# Reshaping a nanobody against a PqqD family chaperone

The target is a lasso peptide biosynthesis PqqD family chaperone from Actinomycetes, possibly one domain of it: MIVRLRSTVTIADTEDGVVLLDRRTGRYFQLNVTGSQILRTLLDGSTIDAAVTALTASHGIGQDRARADVGKLIDRLSRARLVAVS

The starting binder is a nanobody, numbered sequentially along its chain: QVQLVESGGGSVQAGGSLRLSCAASGYTSKIHAMAWFRQAPGKGDERVAVIFLSAGLINYADSVKGRFTISQDNAKNTVYLQMNSLKPEDTALYYCASPGRGDIEIKFDNWGQGTQVTVSS

The target site includes a strand running through Arg27, Tyr28, Phe29, Gln30 and Leu31, neighbouring strands bearing Val19 and Leu21, a loop from Thr14 to Asp16, and helical residues Arg76, Leu77 and Ala80. The binder's CDR3 pairs with the Tyr28 strand, while CDR2 rests on Tyr28 and Val19.

All structures and effects of sequence changes here are computed, not measured. Each candidate is compared with the template, the best design so far, and its substitutions are carried forward only if it improves on it.

## CDR3 beside the helix

Is D103L a gain, a loss or neutral for binding?

Prediction: A large loss. The binder's Asp103 forms a salt bridge with target Arg76, and with leucine there the model cannot place the binder reliably. Losing the charge pair may matter in this template, or leucine itself may suit the spot poorly.

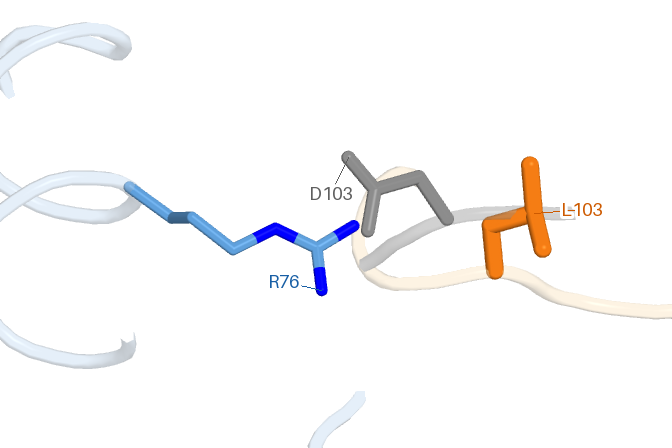
D103L beside target Arg76, with the old side chain gray, the new one orange and target residues blue. Only one of the repeated predictions is pictured each time, with dashes for its possible hydrogen bonds; a bond that most other predictions lack is treated as absent in the text.

Does I104F affect how the binder binds the target?

Prediction: It seems to: binding improves, and this becomes the template. The binder's Ile104 lies against target Phe29 and Leu31 and shares a backbone hydrogen bond with Gln30. Phenylalanine keeps all this and also reaches Arg76, Leu77 and Ala80, so the larger ring probably fills a mostly hydrophobic pocket between strand and helix.

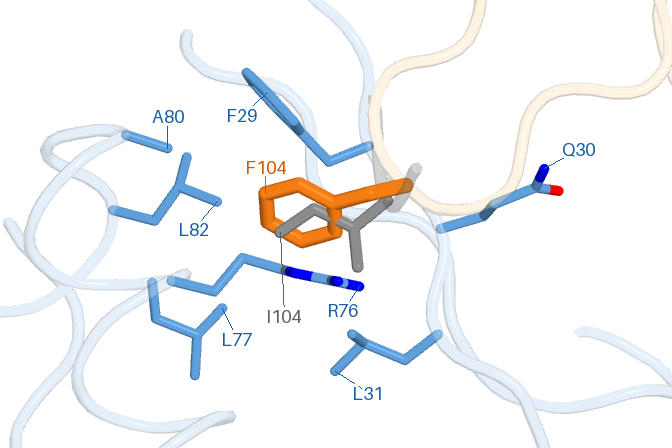
I104F among target Phe29, Leu31, Arg76, Leu77 and Ala80.

## CDR2 and the strand pairing

How does A55W/G102H/D103T fare compared with the template?

Prediction: About equally. In CDR2, Trp55 covers target Ala12, Asp13 and Thr14, which alanine only grazes, and hydrogen bonds to the Asp13 backbone. A backbone bond to target Gln30 passes from binder position 102 to Thr103, while binder Leu57 loses Leu21 and Tyr28. Gains and losses may cancel.

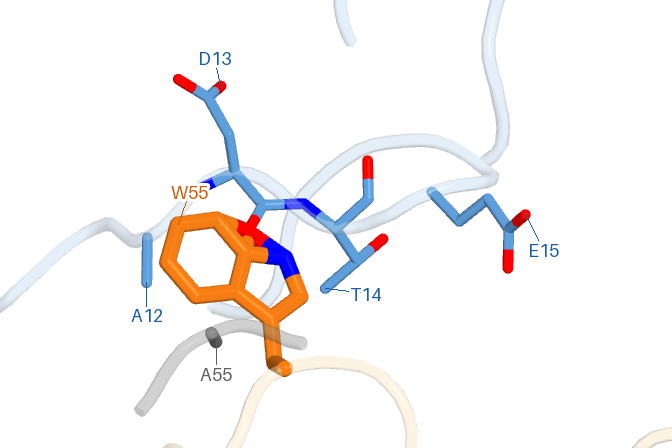
A55W next to target Ala12, Asp13, Thr14 and Glu15.

Were the binder to carry G102L/I106T, how would it fare?

Prediction: Likely far worse, with no dependable binding arrangement. The template's Gly102 bonds through its backbone to target Gln30, while Ile106 pairs with the Tyr28 backbone and presses against Tyr28, Phe29 and Gln30. Polar threonine may suit that aromatic surface badly, or leucine may restrict the loop.

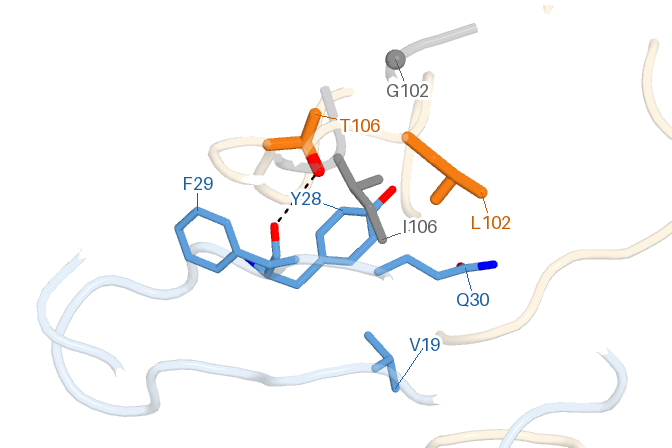
I106T and G102L with target Val19, Tyr28, Phe29 and Gln30.

Does L57R/E105M/I106T count as a gain, a loss or neutral?

Prediction: A large loss, leaving the binder's placement uncertain. The candidate puts a charge where binder Leu57 meets target Leu21 and Tyr28, and removes the acid with which Glu105 pairs with target Arg27. I106T recurs from the previous candidate, making it a suspect, though any of the three could contribute.

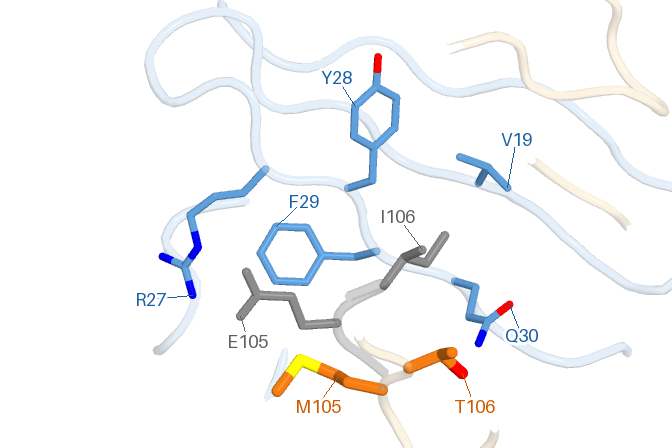
E105M and I106T laid onto the template's pose, near target Arg27, Tyr28, Phe29 and Gln30.

Does D103G change binding?

Prediction: It doesn't appear to. With Phe104 in place, the binder's Asp103 only brushes target Gln30 and Arg76, so its side chain probably has little left to contribute. Gly103 takes over the backbone bond to Gln30 from Gly102.

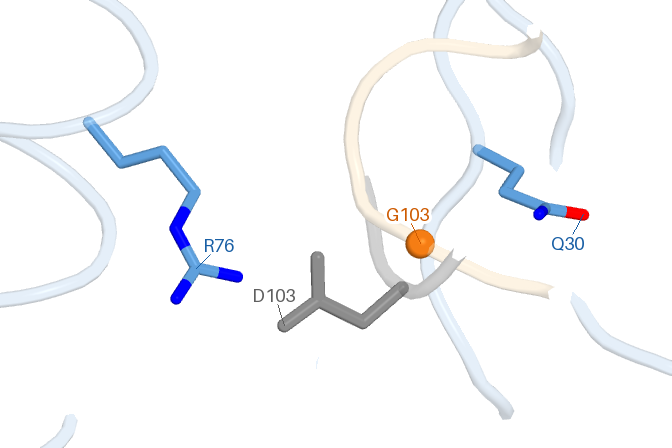
D103G beside target Gln30 and Arg76.

## The CDR2 flank and the CDR3 pocket

How does N59G/R101K compare with the template?

Prediction: It fares better and becomes the template. The binder's Asn59 skims target Leu21 and Tyr28, and glycine skims only Tyr28. Neither arginine nor lysine at 101 holds a lasting contact, so the contacts do not explain the gain.

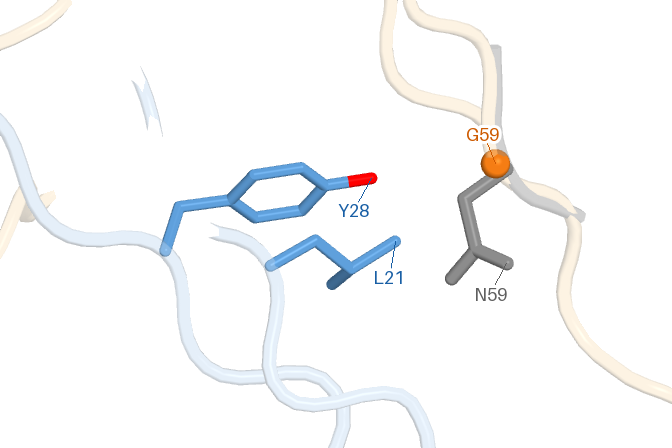
N59G near target Leu21 and Tyr28.

If the binder carried I31M/G59N/F104Y, how would it do?

Prediction: Likely far worse, with no convincing complex. The binder's Ile31 in CDR1 normally leans on target Gln30, and position 59 is peripheral. Tyrosine at 104 would bring a hydroxyl into the pocket by target Leu31 and Leu77, a plausible cost that this combination cannot isolate.

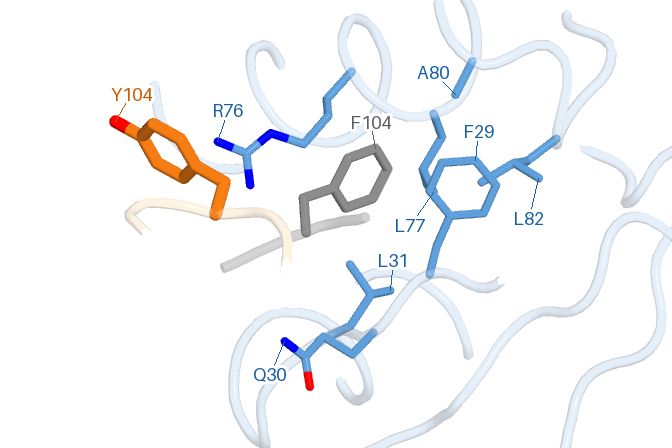
F104Y laid onto the template's pose, among target Phe29, Leu31, Arg76, Leu77 and Leu82.

## The target's acidic loop and Arg27

Is H32L/S54N/G59N a gain, a loss or neutral?

Prediction: Neutral. The binder's Leu32 just reaches target Gln30, where histidine has no stable contact. Asn54 stays at the fringe of target Glu15, Asn59 brushes Leu21 and Tyr28, and Ala55 settles against Thr14. These contacts are probably too light to matter much.

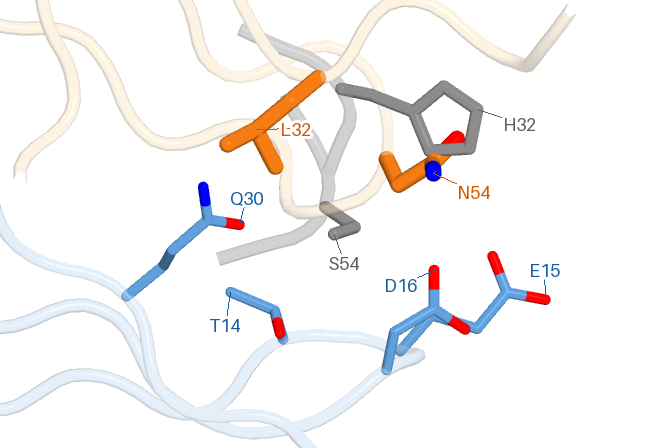
S54N and H32L with target Thr14, Glu15, Asp16 and Gln30.

Does E105F affect binding?

Prediction: It seems to: binding weakens sharply, and the model finds no trustworthy placement. The binder's Glu105 forms a salt bridge with target Arg27 while lying against Phe29. An aromatic ring cannot replace that charge pair, and this lone substitution suggests the acid is an anchor.

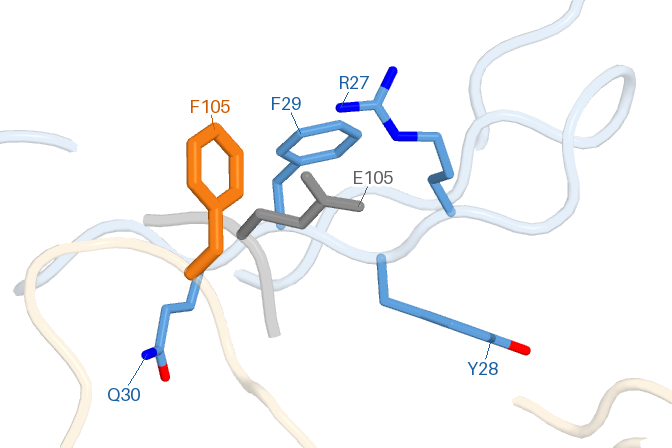
E105F laid onto the template's pose, beside target Arg27, Tyr28, Phe29 and Gln30.

How does T28I/S54N/G59N fare against the template?

Prediction: About equally. Binder position 28 stays clear of the target as either residue, and Asn59 again only grazes target Leu21 and Tyr28. Asn54 sits more firmly against target Glu15 than serine does, without evident benefit.

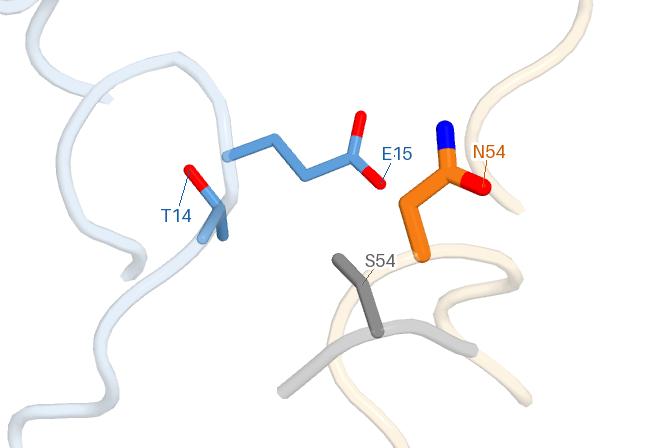
S54N next to target Thr14 and Glu15.

## Around target Tyr28 and Gln30

Were the binder to carry S29D/G59N/K101R, how would it fare?

Prediction: Likely worse. The binder's Asn59 now lies against target Leu21 and Tyr28, with a backbone hydrogen bond to the latter, while framework Arg47 shifts its packing from Tyr28 to Gly26. Binder positions 29 and 101 make no lasting contact. The candidate undoes N59G/R101K, but G59N also appears in two neutral candidates, and the contacts leave the cause unclear.

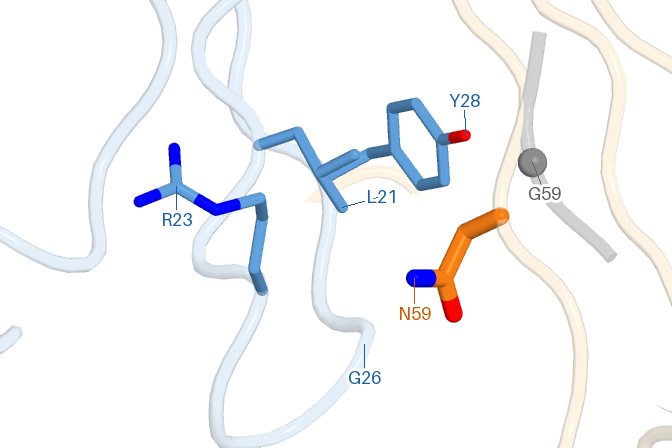
G59N among target Leu21, Arg23, Gly26 and Tyr28.

Is I31V/A55E/F104V a gain, a loss or neutral?

Prediction: A large loss, with no reliable docking. Valine at binder position 104 is probably too short to span the pocket from target Phe29 to Leu77. Glu55 also brings negative charge near target Asp13, and Val31 offers less surface to Gln30, so the blame may be shared.

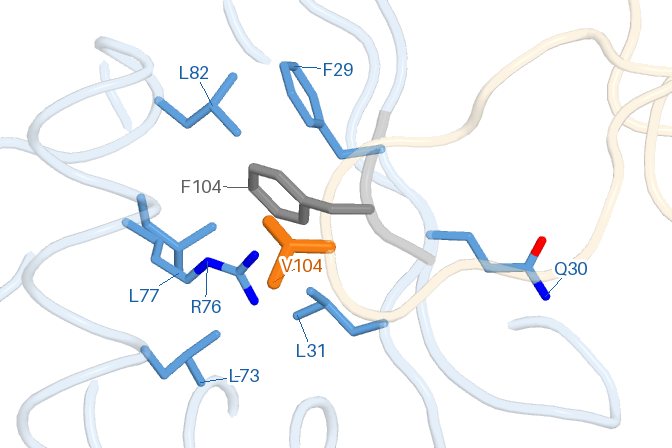
F104V with target Phe29, Leu31, Leu73, Arg76, Leu77 and Leu82.

Does H32L/G100L/I106V affect binding?

Prediction: It seems to: binding improves, making this the template. The binder's Val106 preserves isoleucine's backbone pairing and packing along target Tyr28 to Gln30. Leu32 now rests on target Thr14 and Gln30, while Leu100 has no persistent contact. Binder Phe104 also reaches Leu82, and Ser54 bonds to the Glu15 backbone. The binder may seat more snugly, though no single substitution can take the credit.

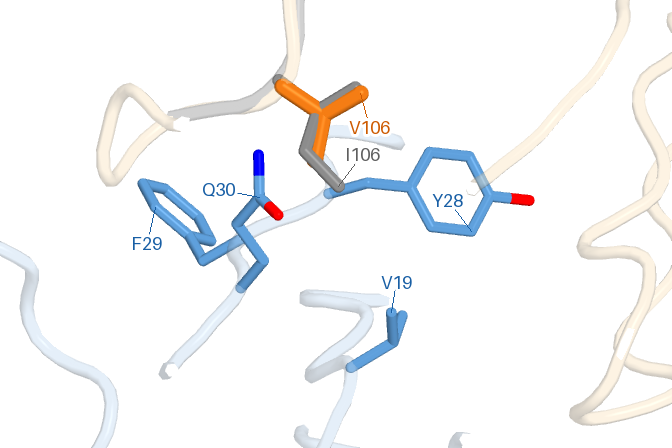
I106V against target Val19, Tyr28, Phe29 and Gln30.

## The loops around the strand

How does S54N/P99A compare with the template?

Prediction: About equally. The binder's Asn54 loses serine's hydrogen bond to the target Glu15 backbone, and position 99 stays out of contact. Binder Leu57 gains target Ala12 and Val19, and Leu100 gains a backbone bond to Gln30, perhaps compensating.

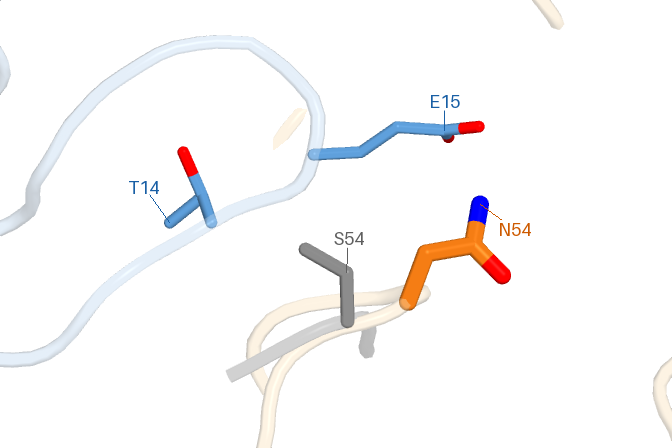
S54N beside target Thr14 and Glu15.

With G102Y/E105Y, how would the binder fare?

Prediction: Likely far worse, and it shifts on the target. The binder's Tyr102 meets target Asn32, whereas glycine only grazes Gln30. Tyr105 lies against target Phe29 and Arg76 but gives up the Arg27 salt bridge. As with E105F, new aromatic surface seems a poor exchange for that charge pair, though Tyr102 may contribute too.

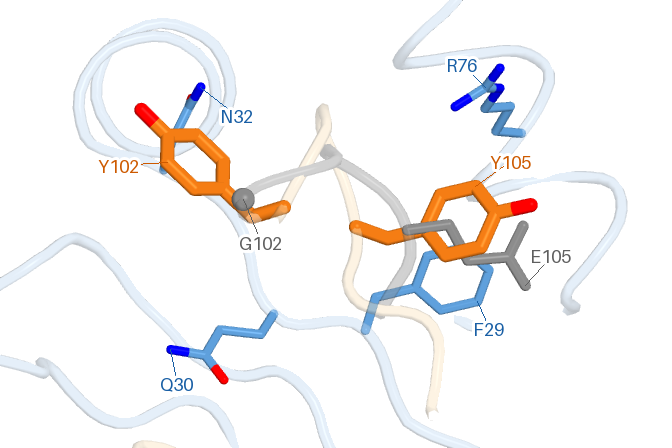
E105Y and G102Y near target Phe29, Gln30, Asn32 and Arg76, with the old binder laid onto the new pose.

## The whole interface

The best design carries H32L/N59G/G100L/R101K/I104F/I106V and is predicted to bind far better than the starting nanobody: QVQLVESGGGSVQAGGSLRLSCAASGYTSKILAMAWFRQAPGKGDERVAVIFLSAGLIGYADSVKGRFTISQDNAKNTVYLQMNSLKPEDTALYYCASPLKGDFEVKFDNWGQGTQVTVSS

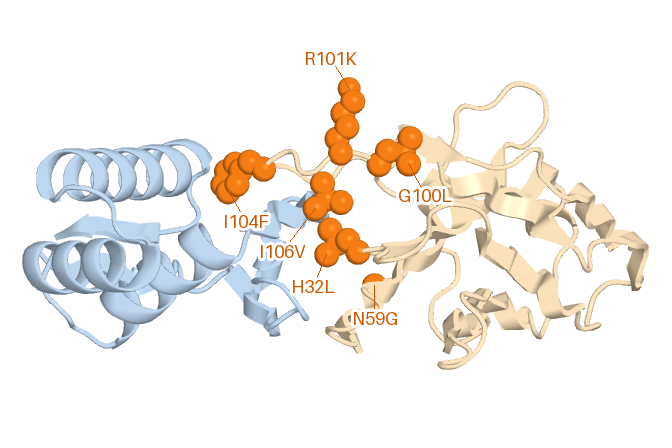
The final complex, with the target pale blue, the binder pale orange and side chains that differ from the start as orange spheres.

The predictions favor a binder whose CDR3 pairs backbone to backbone with target Tyr28 and Gln30, using three consecutive side chains. Position 104 does best as phenylalanine, filling the pocket between target Phe29, Leu31 and the helix. Position 105 favors glutamate opposite Arg27. Position 106 suits a branched hydrophobic residue, valine or isoleucine.

Around that core, binder Arg47, Val50, Phe52 and Leu57 cover target Tyr28, Leu32 meets Thr14 and Gln30, and Lys30 pairs with Asp16. Binder positions 54 and 59 tolerate some variation, as does 103, which accepts glycine or threonine once Phe104 is present.

The predictions argue most clearly against replacing Glu105, and against leucine at 103 in the starting design. Tyrosine or valine at 104 and threonine at 106 also look risky, although they appear only in combinations.